The target is a bacterial addiction module toxin of the HicA family: MNTATKLLNAMRQNPNDWAMAKLLTVAKQHGIEVRSTGGSHHVFSHPSAKDPLSVPAHRPIKAIYIKRFVALIDQILE

The starting binder is a nanobody (VHH): QVQLVESGGGSVQAGGSLRLSCVASGDTSRLYLMGWFRQAPGKEREGVAALDKVVDKLYYADSVKGRFTVSLDNAKNTVYLQMNSLKPEDTALYYCAATSSLNAEELNLDDFRYWGQGTQVTVSA

Here is the predicted structure of the unmutated complex.
Amino acid sequence: MNTATKLLNAMRQNPNDWAMAKLLTVAKQHGIEVRSTGGSHHVFSHPSAKDPLSVPAHRPIKAIYIKRFVALIDQILE
Amino acid sequence: QVQLVESGGGSVQAGGSLRLSCVASGDTSRLYLMGWFRQAPGKEREGVAALDKVVDKLYYADSVKGRFTVSLDNAKNTVYLQMNSLKPEDTALYYCAATSSLNAEELNLDDFRYWGQGTQVTVSA
């Protein structure tokens, strides 16, 4: 099990106390394009997802965004 | 595809209660936000209540807070709207709505992609 898969599983178990760097690691493994919007937000997009997901970059990322990020990955994995 | 079918509408006197049901069928695993909108004759469609399954949040229009409750039976893919203390102003065609968008929030009409046919609720004075 690689680092990104371990991170995703950990996010599912506990969506608290995550930083953007960990989301970027997971996004890279899943071919998710990431754009930084003025440094304050990162926008995650993928052809298999209906809409891009915007996540605030300040640390720690609120749990609601971690839950949405996990759901984005699940949407891509089907 | 996703199909939404409402039921439970009808006529009731002011102060009464009704429970609306909406059964979702088809490709329902990615319906993240589900809820209810309503449209009275000659008025614009407005949000009533919604349930966000991803973050476990409930949203209500100010005009229905404390009187209406939205809930979900995930096993039956059915969202409910319990309407108590009904007023004549609640008279409208009630639509079930859903979206697979992860950025959809609250009761924004433009975020909802799937719609039912509507069920009529009529509240007499």
């Amino acid at each position: 099990m690689n680092t990104a898969t371990k991170l995703l599983n950990a996010m599912r178990q506990n969506p608290n106390d995550w930083a953007m760097a960990k989301l970027l690691t997971v996004a890279k493994q899943h071919g998710i394009e990431v754009r930084s919007t003025g440094g304050s937000h990162h926008v995650f997009s993928h052809p298999s997802a209906k809409d891009p997901l915007s996540v605030p970059a300040h640390r720690p990322i609120k749990a609601i965004y971690i839950k949405r990020f996990v759901a984005l990955i699940d949407q891509i994995l089907e | 595809q996703v199909q939404l079918v409402e039921s439970g509408g009808g006529s009731v006197q002011a102060g009464g209660s009704l429970r609306l049901s909406c059964v979702a069928s088809g490709d329902t695993s990615r319906l993240y936000l589900m809820g209810w909108f309503r449209q009275a004759p000659g008025k614009e469609r407005e949000g009533v209540a919604a349930l966000d399954k991803v973050v476990d949040k409930l949203y209500y229009a100010d005009s229905v807070k404390g009187r209406f409750t939205v809930s979900l039976d995930n096993a039956k893919n059915t969202v409910y709207l319990q309407m108590n203390s009904l007023k004549p102003e609640d008279t409208a065609l009630y639509y079930c709505a859903a979206t697979s968008s992860l950025n959809a929030e609250e009761l924004n009409l433009d975020d909802f992609r799937y719609w039912g046919q509507g069920t009529q609720v009529t509240v007499s004075a």

The site spans a helical face of the target (I64, K67, R68, A71, L72, Q75), a short strand (L53, S54) and loop residues (K50, D51, P52, E78). Numbering runs sequentially along each chain, without an antibody scheme. All structures and binding outcomes here are computed predictions, not measurements. Substitutions are always in the binder, and each variant is built on the running best and compared with it.

Problem: The starting binder has no reliable placement on the target, so its contacts are unknown. What does Y32V, in CDR1, do?

Solution: The modelled interaction gets weaker. The placement stays uncertain, leaving no contacts to explain why.

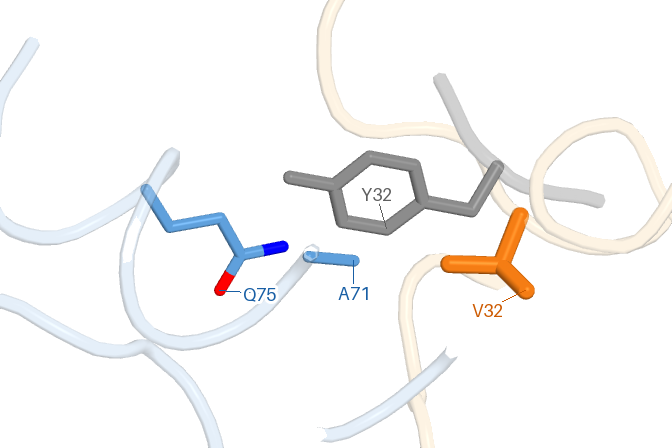
Y32V with target A71 and Q75; close-ups show the old side chain in gray, the new in orange and target residues in blue. Dashes in these pictures mark polar contacts in a single prediction; some don't hold up in repeat predictions, and the text doesn't count them.

Problem: Still on the starting design, what follows from V54G, which removes a CDR2 side chain?

Solution: A weaker modelled interaction, again without a dependable pose to interpret.

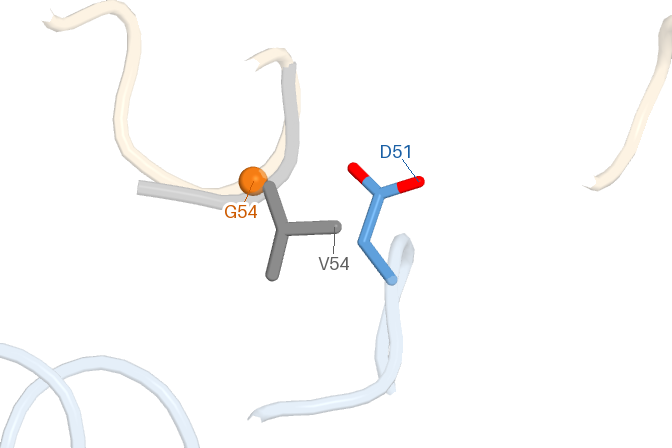
V54G with target D51, the old binder laid onto the new pose.

Problem: S100I replaces a small polar CDR3 residue with a branched hydrophobic one. How does it fare?

Solution: The modelled interaction weakens, and the binder remains unsettled.

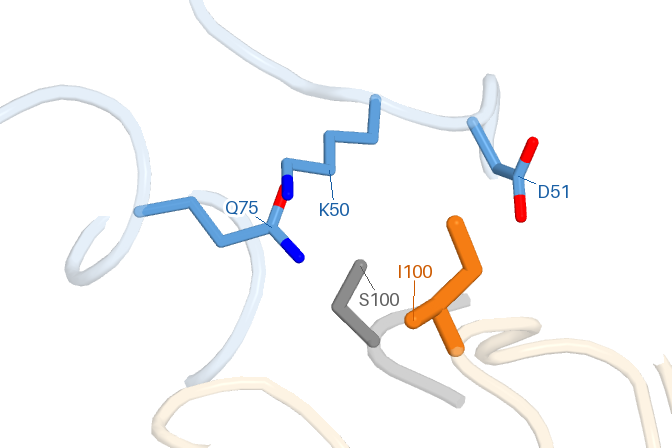
S100I with target K50, D51 and Q75.

Problem: What if Y32F keeps the CDR1 ring but drops its hydroxyl?

Solution: The modelled interaction is weaker, with no trustworthy placement. The starting design remains the running best.

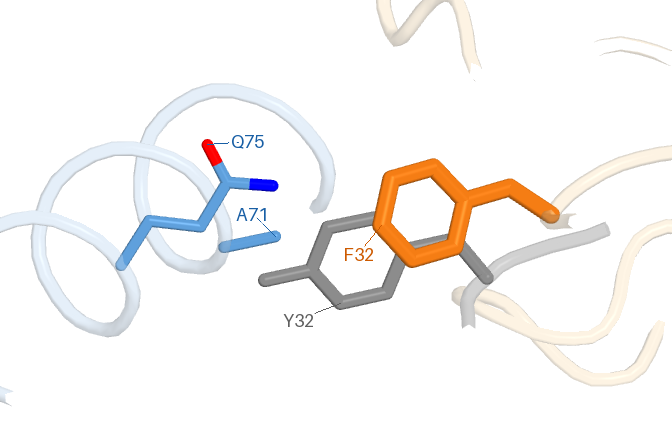
Y32F with target A71 and Q75.

Problem: What happens when S101N puts an amide in place of a CDR3 hydroxyl?

Solution: The modelled interaction gets stronger, and a credible pose appears. N101 rests against target D51, where its longer polar side chain probably suits the charged loop. S101N is carried forward.

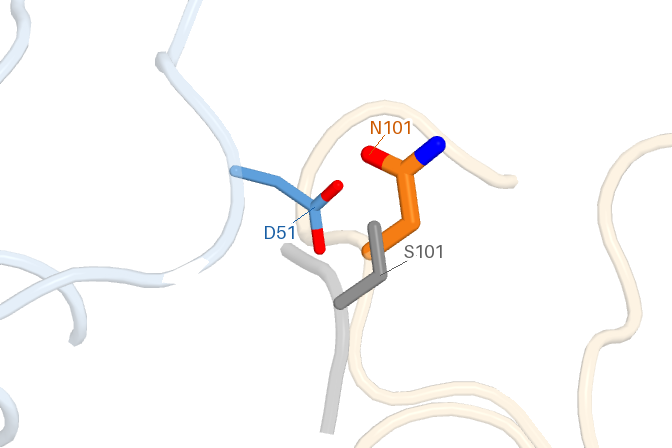
S101N with target D51.

Problem: In CDR3, N103 hydrogen-bonds to the backbone of target P52 and S54 and lies against L53. What does N103G do?

Solution: The modelled interaction becomes far weaker, and the pose is no longer reliable. An amide can both donate and accept hydrogen bonds, so N103 likely anchors the loop to the target's strand. Glycine offers no such grip and adds flexibility.

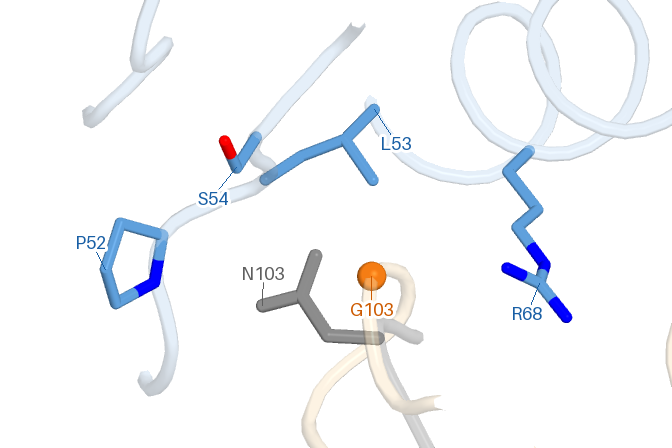
N103G with target P52, L53, S54 and R68.

Problem: In CDR1, D27 has no lasting target contact, while R30 lies against target Q75 and forms a salt bridge with E78. How do D27R and R30N fare together?

Solution: Together they strengthen the modelled interaction, and both are kept. R27 makes no lasting contact, and N30 only grazes Q75. The contacts do not explain the gain, and neither substitution can be credited alone.

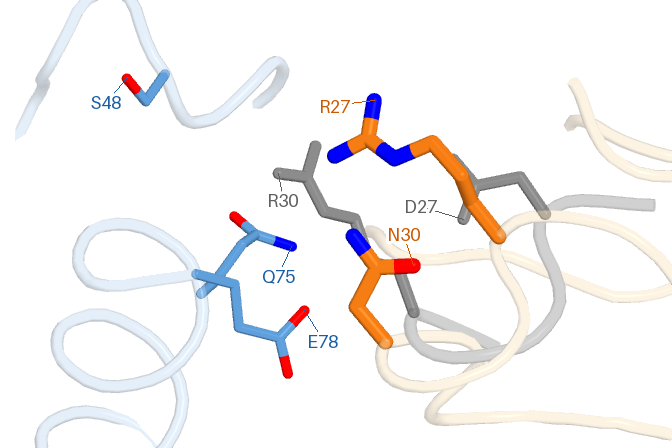
D27R and R30N with target S48, Q75 and E78.

Problem: S100 now brushes target Q75. What comes of S100L?

Solution: The modelled interaction gets weaker and the placement turns uncertain. Leucine may be too bulky for this spot.

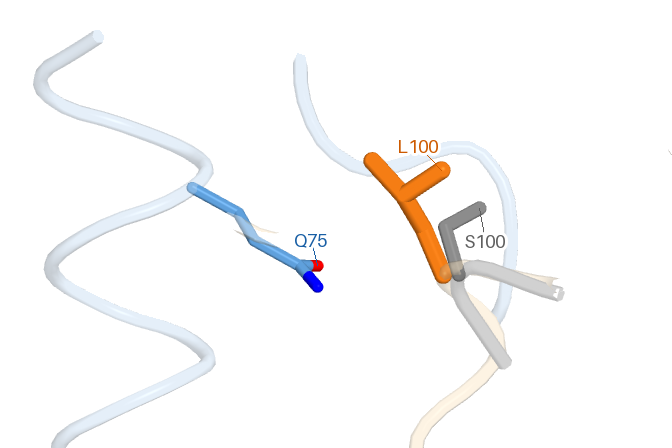
S100L with target Q75.

Problem: Y32 sits against target A71. What is the effect of Y32N?

Solution: A stronger modelled interaction results, and Y32N is kept. N32 has no persistent target contact, but the binder's L102 now reaches Q75. Removing the ring may let CDR3 settle against the helix. Valine did not help in the starting design, so polarity or the intervening substitutions may matter too.

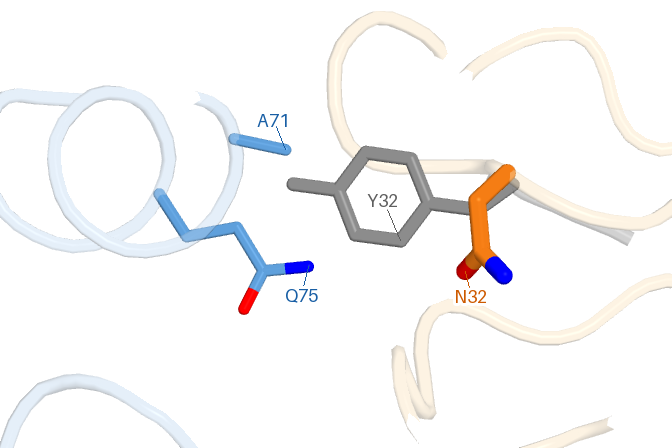
Y32N with target A71 and Q75.

Problem: L33, in CDR1, makes no sustained contact with the target. What does L33A do?

Solution: The modelled interaction weakens greatly, and the pose becomes unreliable. Target contacts cannot account for this; leucine may support the binding loops from within the nanobody.

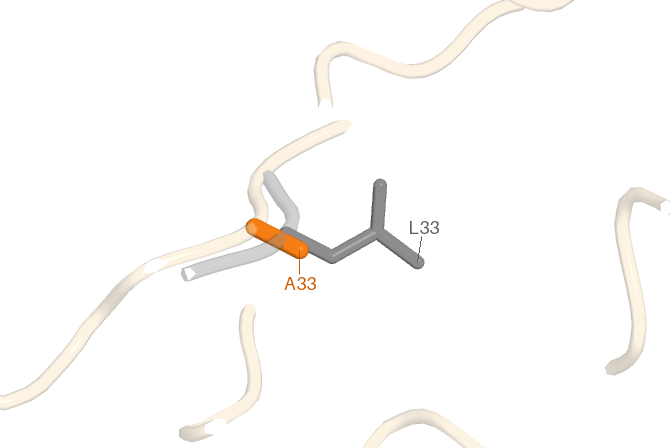
L33A laid onto the earlier design's pose, with no target residue close enough to draw.

Problem: The backbone of S100 now hydrogen-bonds to target Q75. How does S100L fare in this setting?

Solution: The modelled interaction is far weaker, with no settled pose. Leucine has the same backbone groups, so its side chain probably disturbs how the loop sits.

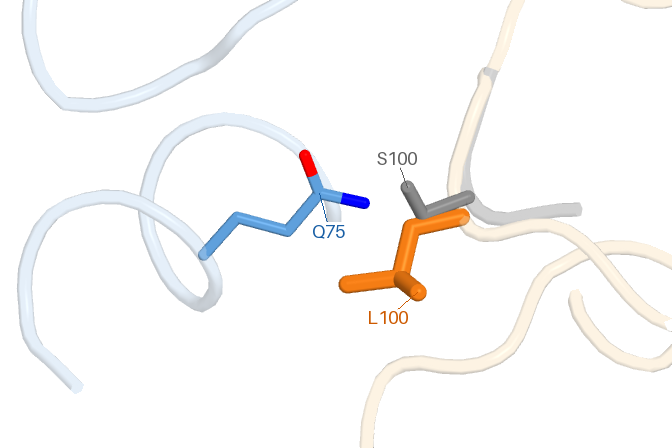
S100L with target Q75.

Problem: V54 nestles against target K67 and A71. What happens with V54K?

Solution: The modelled interaction gets much weaker, and the binder loses its defined placement. Valine plausibly suits alanine and the hydrocarbon stem of K67, whereas lysine brings positive charge near K67 and R68.

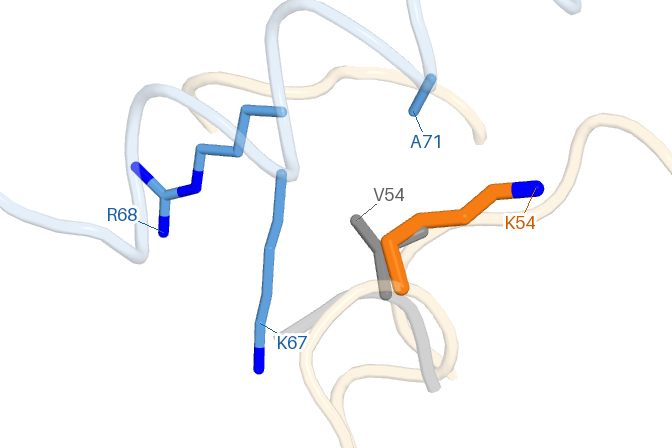
V54K with target K67, R68 and A71.

Problem: N30 lies against target Q75. What does N30T change?

Solution: The modelled interaction strengthens, and N30T joins the running best. T30 touches Q75 and E78, and its backbone hydrogen-bonds to Q75. The compact, branched side chain may hold CDR1 in a better position at the helix's end.

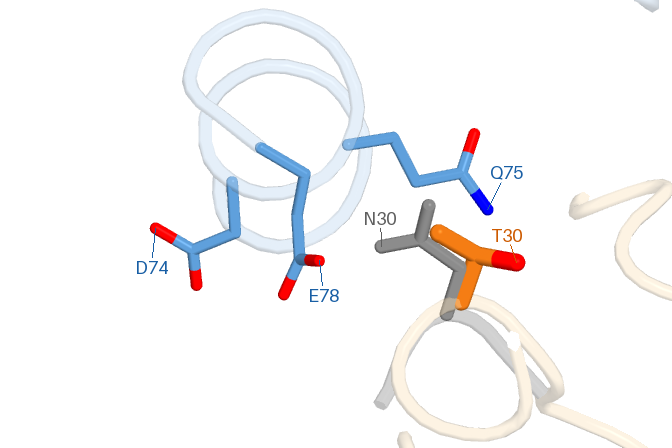
N30T with target D74, Q75 and E78.

Problem: V55, in CDR2, contacts target I64. How does the larger side chain of V55L fare?

Solution: The modelled interaction gets weaker. L55 touches both I64 and K67, but the binder's E105 loses its packing and salt bridge with target R68. The extra bulk may shift the binder at a cost to contacts elsewhere.

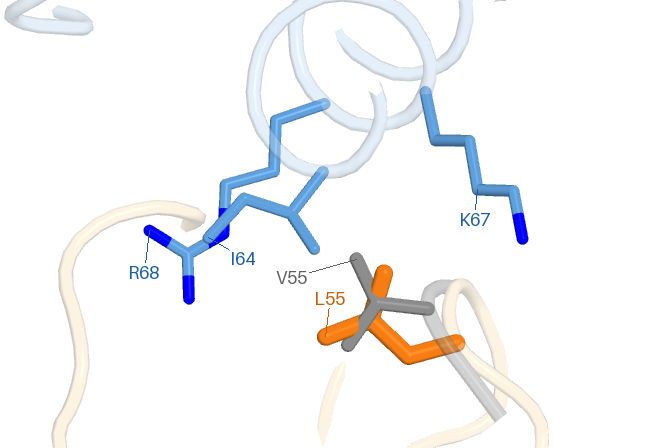
V55L with target I64, K67 and R68.

Problem: With T30 in place, S100 still bonds to target Q75 through its backbone. What does S100L do here?

Solution: Once more the modelled interaction is far weaker. L100 keeps that bond and leans on Q75, binder R27 and T30 gain a salt bridge and a hydrogen bond, respectively, with target E78, and V54 meets R68. However, L102 loses its backbone hydrogen bond to R68, and E105 loses its packing and salt bridge there. CDR3's hold on R68 appears to outweigh the gains.

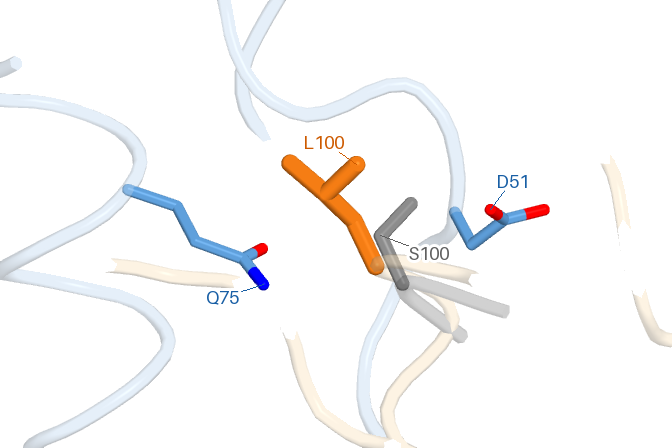
S100L with target D51 and Q75.

Problem: N32 makes no regular target contact. What follows when N32Y restores the tyrosine?

Solution: The modelled interaction weakens. Y32 only skims target A71 and Q75, and binder V54 reaches R68, while T30 and S100 lose their backbone bonds to Q75 and L102 leaves it. The ring seems to crowd out Q75's other partners.

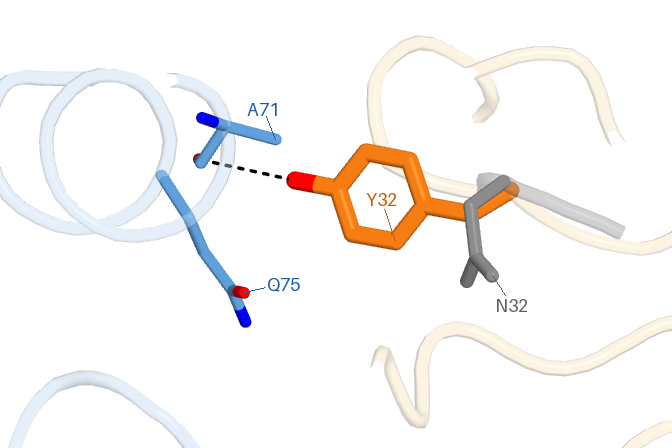
N32Y with target A71 and Q75.

Problem: D56, in CDR2, makes glancing contact with target K67. What does D56Y do?

Solution: The modelled interaction is essentially unchanged, so D56 stays. Tyrosine touches K67 just as lightly, suggesting a peripheral position.

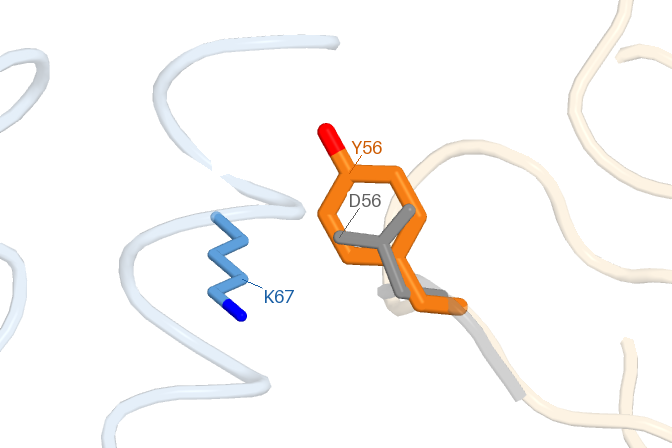
D56Y with target K67.

Problem: N32 stands clear of the target, and V55 touches target I64. What happens when N32Y and V55L are combined?

Solution: The modelled interaction gets far weaker, a larger drop than with either alone. Y32 meets A71 and hydrogen-bonds to Q75, and L55 touches I64 and K67, but T30, S100 and L102 lose the same Q75 contacts as with N32Y alone. Bulk at both positions probably hinders a close fit.

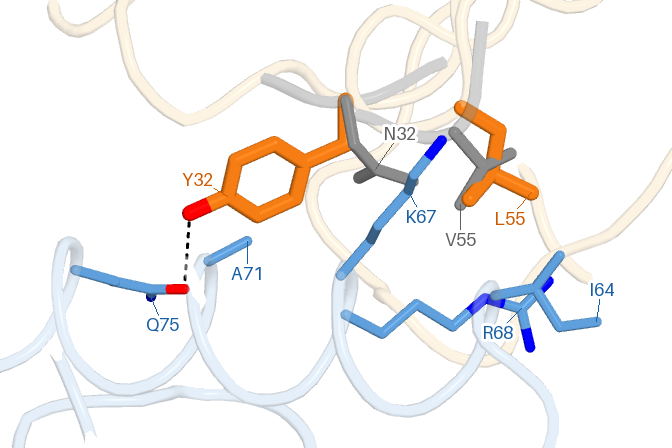
N32Y and V55L with target I64, K67, R68, A71 and Q75.

The overall best design carries D27R, R30T (by way of asparagine), Y32N and S101N. Its modelled interaction is far stronger than the starting design's, and its predicted interface is moderately confident.

Its sequence is: QVQLVESGGGSVQAGGSLRLSCVASGRTSTLNLMGWFRQAPGKEREGVAALDKVVDKLYYADSVKGRFTVSLDNAKNTVYLQMNSLKPEDTALYYCAATSNLNAEELNLDDFRYWGQGTQVTVSA

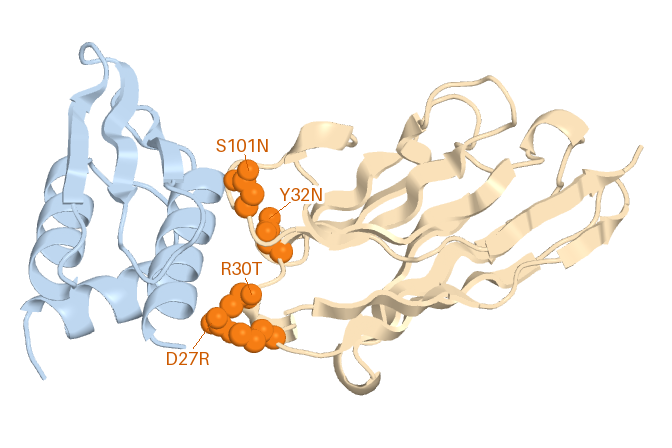
The final complex, with the target pale blue, the binder pale orange and side chains that differ from the start as orange spheres.

The predictions favor a binder whose CDR3 carries the interface. It needs an amide at 103 for the backbone of target P52 and S54, and does better with another at 101 beside D51. Hydrophobic L102 covers target A71, L72 and Q75, while its backbone and acidic E105 hold R68. Binder R113 pairs with target D51, Y114 bonds to K50 and S29 bonds to E78, though these positions, like 102 and 105, were never varied.

Around target Q75, the predictions favor small polar residues: threonine at 30 and serine at 100, both bonding through their backbones, with asparagine at 32 apparently leaving them room. Compact valines at 54 and 55 suit target I64, K67 and A71, while position 56 tolerates either aspartate or tyrosine.

The predictions argue against bulky hydrophobic residues at 100, a ring at 32, lysine or glycine at 54, leucine at 55, and trimming L33 or N103. Added contacts tend to be a poor trade when they cost the hydrogen bonds and salt bridge around target R68 and Q75.